# Engineering a nanobody against a Fusobacterium Hint domain-containing protein

Target, the Hint domain-containing protein: MCLEENTRIFMADGSQKPIREIRIGEEVMSDSGKTQRVMNVWQGREEHMMCIELKNGSKITLTKNHPVKTVSEVKKADEINEDDEILVAYGEKYKIASISCIEYNGRVYNLDISGNFMIAEGIAVGDFGIQNRR

Starting nanobody, numbered sequentially along the chain: QLQLVETGGGLVKPGGSLRLSCVVSGFTGSFLYSAWVRQAPGKELEWVSDIDEETGKTYYADSVKGRFTISTDNAKNTLYLQMSSLKPEDTAVYYCARNPGDGEPGPTYWGQGTQVTVSS

Co-folded model of the target and the binder:
Amino acid sequence: MCLEENTRIFMADGSQKPIREIRIGEEVMSDSGKTQRVMNVWQGREEHMMCIELKNGSKITLTKNHPVKTVSEVKKADEINEDDEILVAYGEKYKIASISCIEYNGRVYNLDISGNFMIAEGIAVGDFGIQNRR
Amino acid sequence: QLQLVETGGGLVKPGGSLRLSCVVSGFTGSFLYSAWVRQAPGKELEWVSDIDEETGKTYYADSVKGRFTISTDNAKNTLYLQMSSLKPEDTAVYYCARNPGDGEPGPTYWGQGTQVTVSS
């Protein structure tokens, strides 16, 4: 469950930062608009990823098992289809423009945050710990 | 079983120096990323320094820049933090945090920490 290394994360101070540059102790924006502290960083490599593009032009590259917040429910990236609407920052929603599989062969990242969701490329996505929270 | 153990902490006067080491056991692979993170009494975790082990690039928090140096010894797979011009504000538990470069994506692993106390 990871994101492409250049994925822009919405920071608590209103800036955006590539996920590869985020350190433990920094604060990121949640899907609720609250700030959340980074408790750990997850890293690795992936050979294949998915790219999801929304009708508003937003584009995110992530692993197929990464949780994404849709209007109806949280889905894994590979469970999203063209009929879904994706919940983005500030409560907006957009339809899917395209879904593709790509070869990547690069570094991938995720965060362990105090909440459950962060904003990546404007899209609400789960942190690494979300699968273990109820 | 990958284990990280920090050594080299202790009590030192202001202006003094210490060298922290992070020794690896139960793992013979390489690391992608290595860092030092500290926690002062009653404070949140604070990133101190890290190194991208693929490029060799090093990074420092402003509070330690020019006083601390992160390095690795690839032959021993050991991470170091050379601390100089120590201040009372550097008093903290210092953790080694390292991420392996093999297998599926995973967390940064942490040691148990070593206490550094800067006091007259």

All structures and outcomes are computed rather than measured, with each effect drawn from a comparison of predicted interfaces.

## The CDR2 contact with target R45 and R107

The first step, E54→D in the binder's CDR2, leaves predicted binding essentially unchanged. Both glutamate and the shorter aspartate form salt bridges with target R45 and R107, which suggests that either length can deliver the charge. The starting design remains the baseline, the best design so far, on which each change is made.

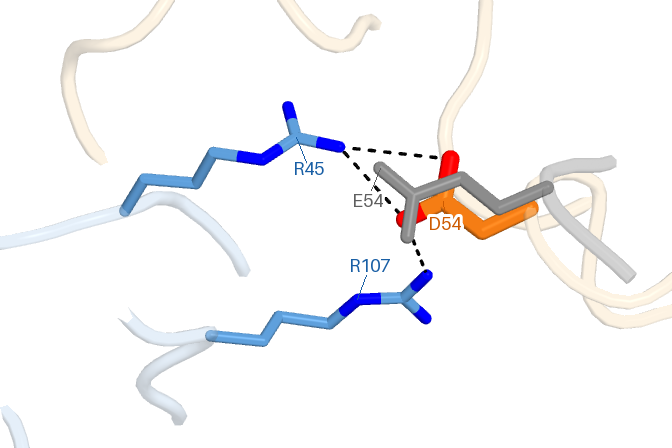
E54→D beside target R45 and R107, with the old side chain gray, the new one orange and target residues blue. Throughout, dashed lines are the polar contacts of just the one model drawn; the description keeps to bonds found in a majority of the models.

## CDR3 along the target strand

N99→D in CDR3 is predicted to destabilize the complex greatly. The neutral amide rests against target Q43, whereas the aspartate variant cannot be placed reliably on the target. The two side chains are nearly the same shape, so the added charge or the lost hydrogen bond donor is a likely cause.

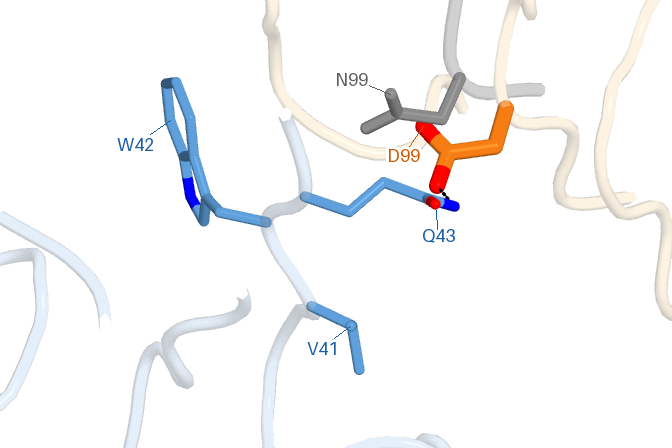
N99→D with target V41, W42 and Q43.

Further along the loop, P107→R comes out far behind in the prediction. Proline lies against target W42, a common pairing of its ring with an aromatic face. With flexible, charged arginine, no dependable binding arrangement emerges, and P107 stays.

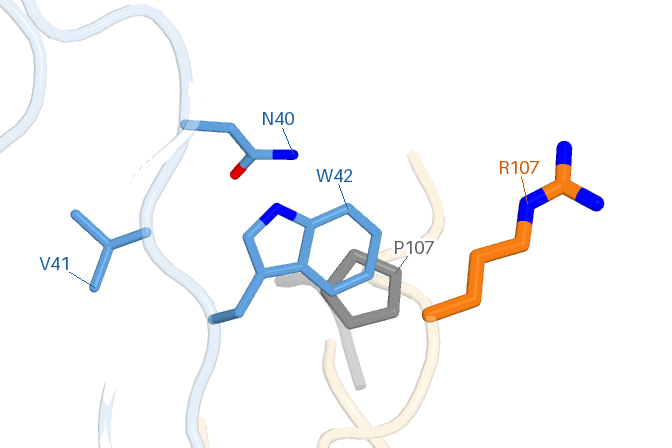
P107→R near target N40, V41 and W42.

The neighboring change T108→P is predicted to strengthen binding greatly, and it enters the baseline. Threonine hydrogen bonds with target N40 and V41, including a bond between the two backbones at V41. Proline has no backbone NH to donate and only grazes those residues. Elsewhere, binder L45 gains a backbone hydrogen bond to target R37, while binder P105 loses touch with target C2. The local contacts do not explain so large a gain; proline may hold CDR3 in a shape that seats the whole nanobody better.

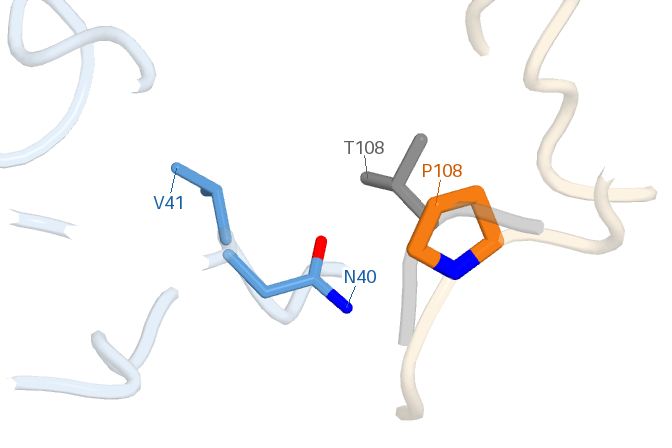
T108→P opposite target N40 and V41.

Repeated with P108 in place, P107→R is predicted to weaken binding. This time the complex is interpretable: arginine keeps the contact with target W42 and adds a salt bridge to target D112. The new ion pair apparently fails to repay the loss of proline's rigidity.

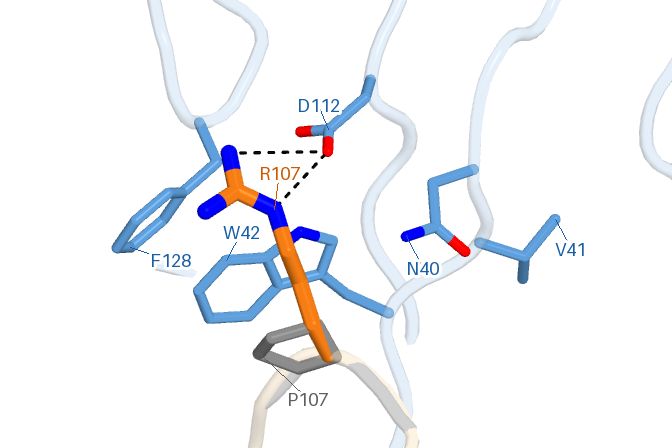
P107→R among target N40, V41, W42, D112 and F128.

## CDR1 near target Q43 and R107

L32→F in CDR1 comes out level with the baseline in the prediction. Leucine sits against target G44 and R107, and phenylalanine keeps both contacts while also reaching Q43. The wider footprint brings no evident benefit, so leucine is retained.

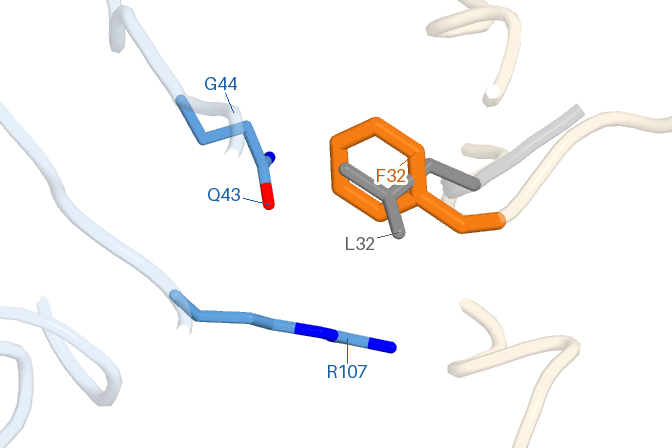
L32→F with target Q43, G44 and R107.

With Y33→T, the nanobody is expected to be a stronger binder, and the baseline now carries both T33 and P108. Tyrosine simply leans on target Q43, while the smaller threonine hydrogen bonds to Q43 and R107. A compact hydroxyl side chain plausibly suits this polar patch better than an aromatic ring. Binder D50 also settles against target R23 and binder P105 regains target C2, although binder E104 comes close to the like charge of target E46.

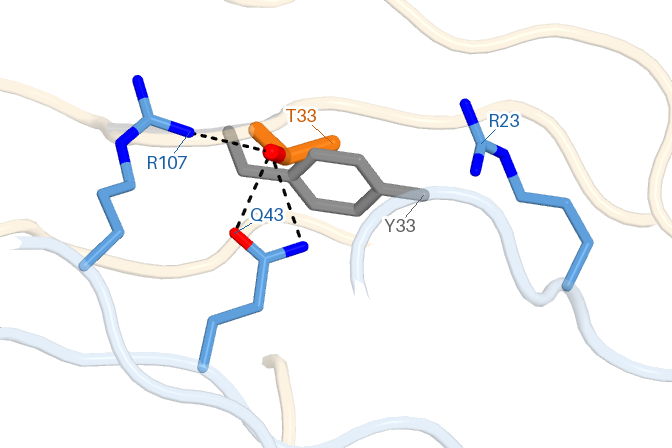
Y33→T with target R23, Q43 and R107.

## The end of CDR3 and the patch around target R23 and I24

P107→V is predicted to weaken binding sharply. Valine still touches target W42, but binder P105 loses its contacts with target E46 and V108. Since neither valine nor arginine can stand in for proline even when touching W42, P107 probably also positions the residues before it in the loop.

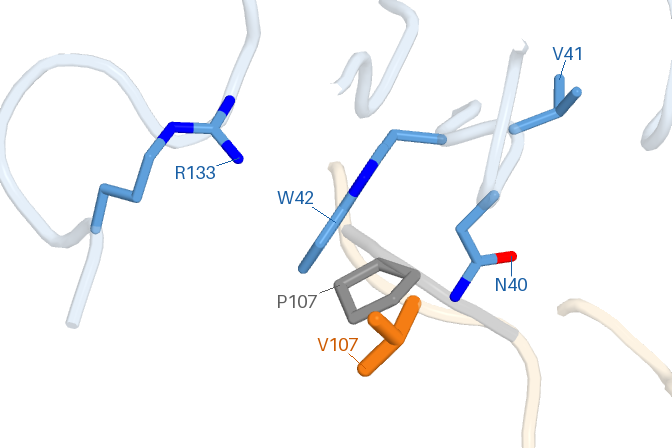
P107→V beside target N40, V41, W42 and R133.

The next step, P108→N, falls behind in the prediction. In the current baseline, proline rests on target N40. Asparagine makes hydrogen bonds with N40 and restores the backbone pairing with target V41, but the bond from binder L45 to target R37 disappears. This resembles the original threonine arrangement and shows that extra local hydrogen bonds need not improve an interface.

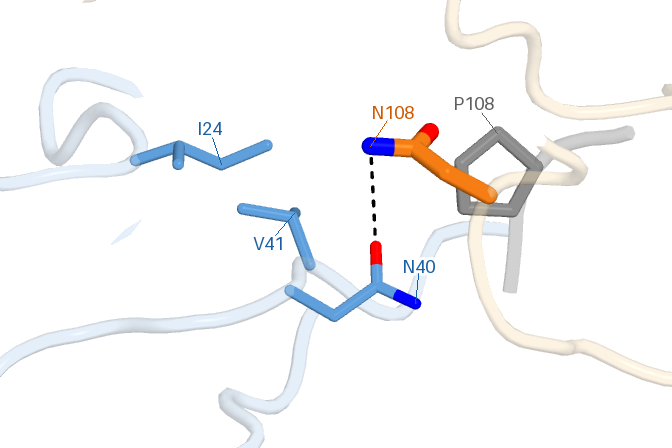
P108→N with target I24, N40 and V41.

In CDR2, Y59→F makes no appreciable difference to predicted binding. Either ring only brushes target R23, so the hydroxyl appears to contribute little. The baseline keeps tyrosine.

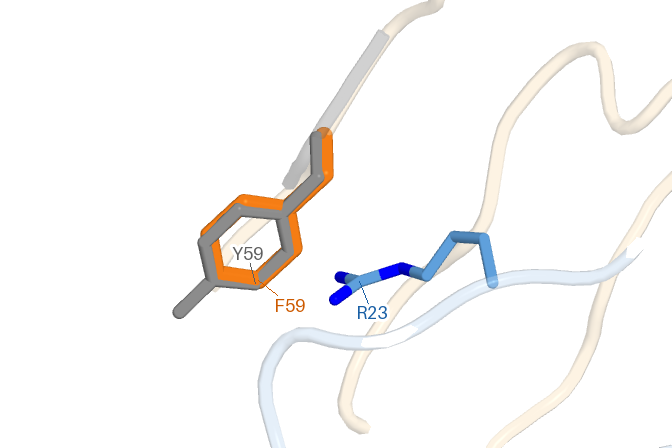
Y59→F near target R23.

Back in CDR3, P108→R is predicted to destabilize the complex. Arginine trades proline's contact with target N40 for packing and a backbone hydrogen bond with V41. Binder L45 again loses its bond to target R37, and binder D50 no longer presses against target R23. Threonine, asparagine and arginine all pair with the V41 backbone and all lack the L45 bond, suggesting that this pairing comes at the expense of a better overall fit.

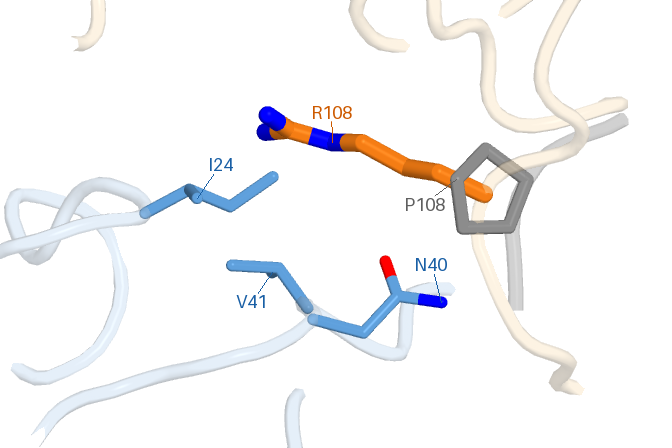
P108→R with target I24, N40 and V41.

D50→R in CDR2 is expected to give a much weaker binder. Aspartate lies against target R23 and forms a salt bridge with it, but the arginine variant has no trustworthy bound position. Replacing an attraction with a repulsion between positive charges is the likely reason.

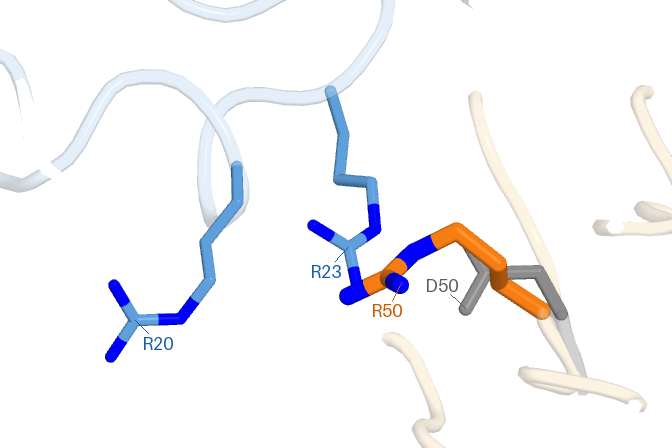
D50→R, laid onto the earlier design's pose, with target R20 and R23.

## The middle of CDR3 and the contacts with target R23 and R107

P105→L comes out behind in the prediction. Proline nestles among target C2, G44, E46 and V108. Leucine keeps only C2 from that group and meets target M1, W42 and Q43 instead. The larger side chain seems unable to occupy the same niche.

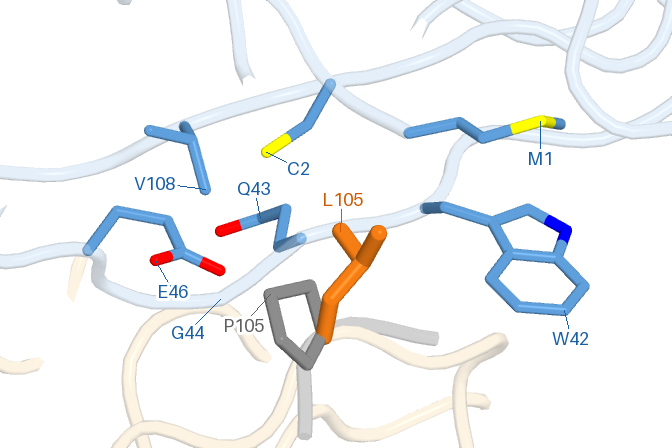
P105→L among target M1, C2, W42, Q43, G44, E46 and V108.

At the CDR2 aspartate, D50→W is predicted to destabilize the complex severely. The charge that pairs with target R23 is gone, and no convincing complex results. There are no new contacts to interpret, but tryptophan's bulk may compound the loss of the salt bridge.

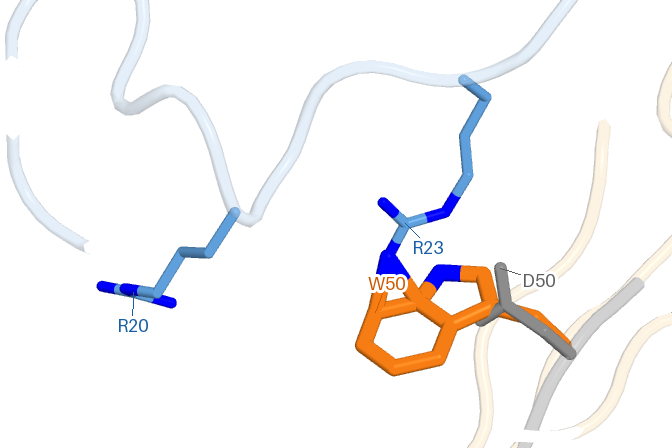
D50→W with target R20 and R23.

P105→M is predicted to weaken binding. Methionine retains target C2 and G44 and spreads over W42, Q43, Y109 and N110, but like leucine it gives up E46 and V108. Both results suggest that proline's compact fit or constrained backbone matters more than broad contact.

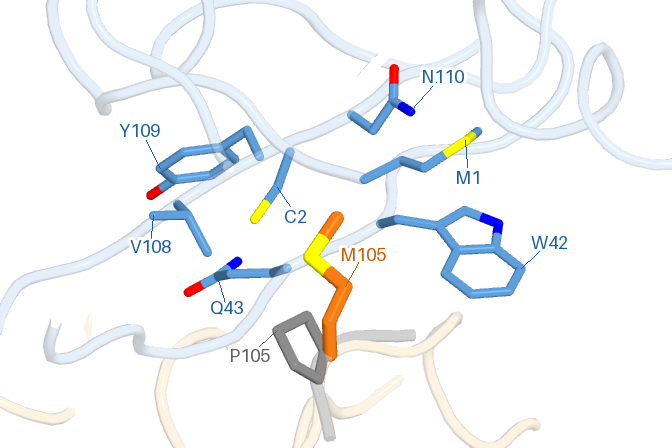
P105→M among target M1, C2, W42, Q43, V108, Y109 and N110.

The nanobody carrying G106→Y is expected to be a weaker binder. The backbone hydrogen bond with target Q43 survives, yet the ring adds no contact, and binder P105 slips away from target E46 and V108. Glycine may permit a close approach or a backbone turn that tyrosine disturbs.

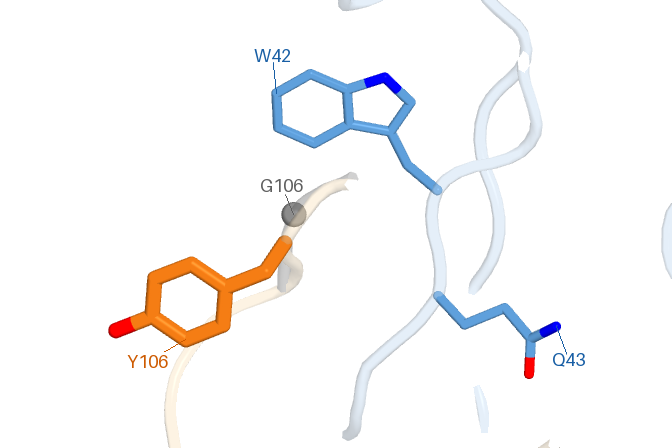
G106→Y beside target W42 and Q43.

Made again with T33 as its neighbor, L32→F comes out behind in the prediction. Phenylalanine keeps leucine's contacts with target G44 and R107, and now reaches R45 rather than Q43. These contacts do not clearly explain the penalty, but the change was neutral beside binder Y33, so its effect depends on its surroundings.

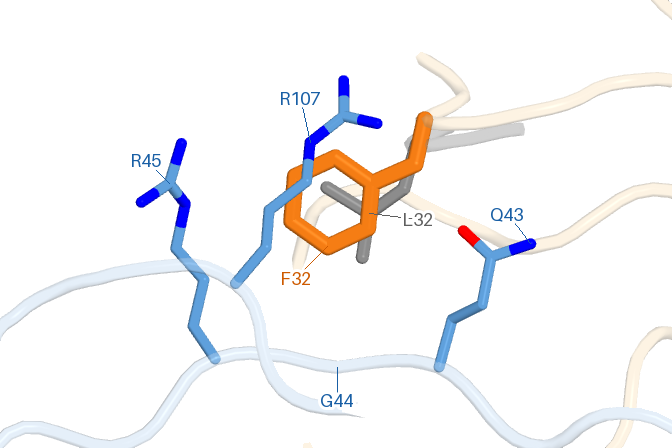
L32→F with target Q43, G44, R45 and R107.

D50→N is predicted to weaken binding. Asparagine still lies against target R23 but cannot form the salt bridge. Because size and packing are preserved, this step points to the negative charge itself as useful. The heavier penalties for arginine and tryptophan suggest that a small side chain matters too.

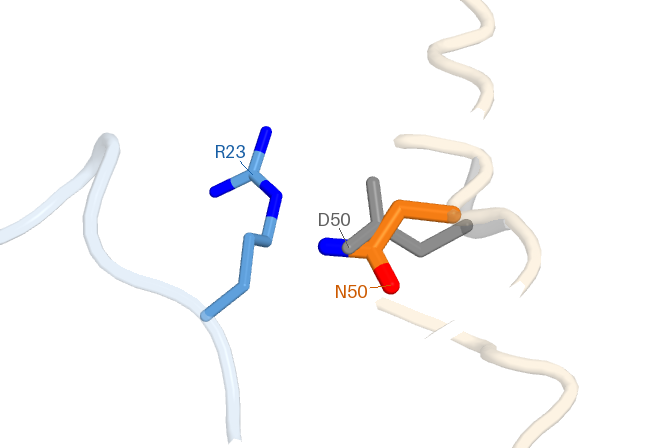
D50→N beside target R23.

## The interface as a whole

The best design carries Y33→T/T108→P and comes out far ahead of the starting nanobody in the prediction, with a confidently modelled interface.

Final sequence: QLQLVETGGGLVKPGGSLRLSCVVSGFTGSFLTSAWVRQAPGKELEWVSDIDEETGKTYYADSVKGRFTISTDNAKNTLYLQMSSLKPEDTAVYYCARNPGDGEPGPPYWGQGTQVTVSS

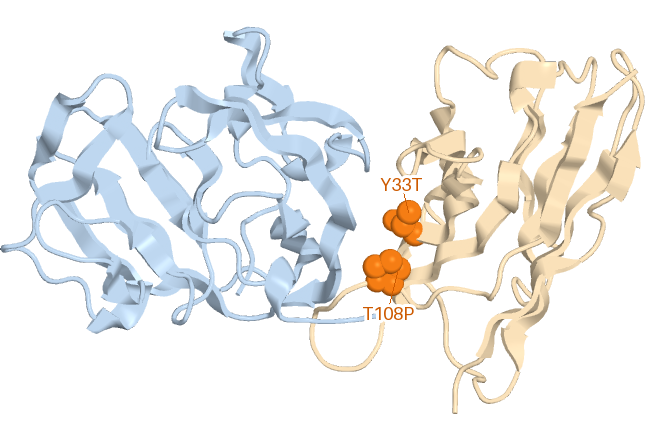
The final complex, with the target pale blue, the binder pale orange and the side chains changed by Y33→T/T108→P as orange spheres.

The predictions favor a compact, proline-rich CDR3 along the target strand from N40 to E46. Binder P105 fits among target C2, G44, E46 and V108, binder G106 pairs with the backbone of target Q43, and binder P107 and P108 rest on target W42 and N40, respectively. Near target Q43, they favor neutral N99 and a small hydrogen-bonding residue, threonine, at binder position 33.

Acidic CDR2 residues meet the target's arginines. Binder D50 pairs with R23, binder D52 (never varied) pairs with R107, and either acid at position 54 serves R45 and R107. The binder's framework, also unvaried, adds contacts from E44, L45, W47 and W110 around target R23, I24 and R37.

The predictions disfavor replacing the prolines at binder positions 105, 107 and 108, placing an aromatic ring at 106 or at 32 beside T33, making 99 acidic, and removing the charge at 50. Against this target, they favor preserving the fit of CDR3 over adding individual contacts to it.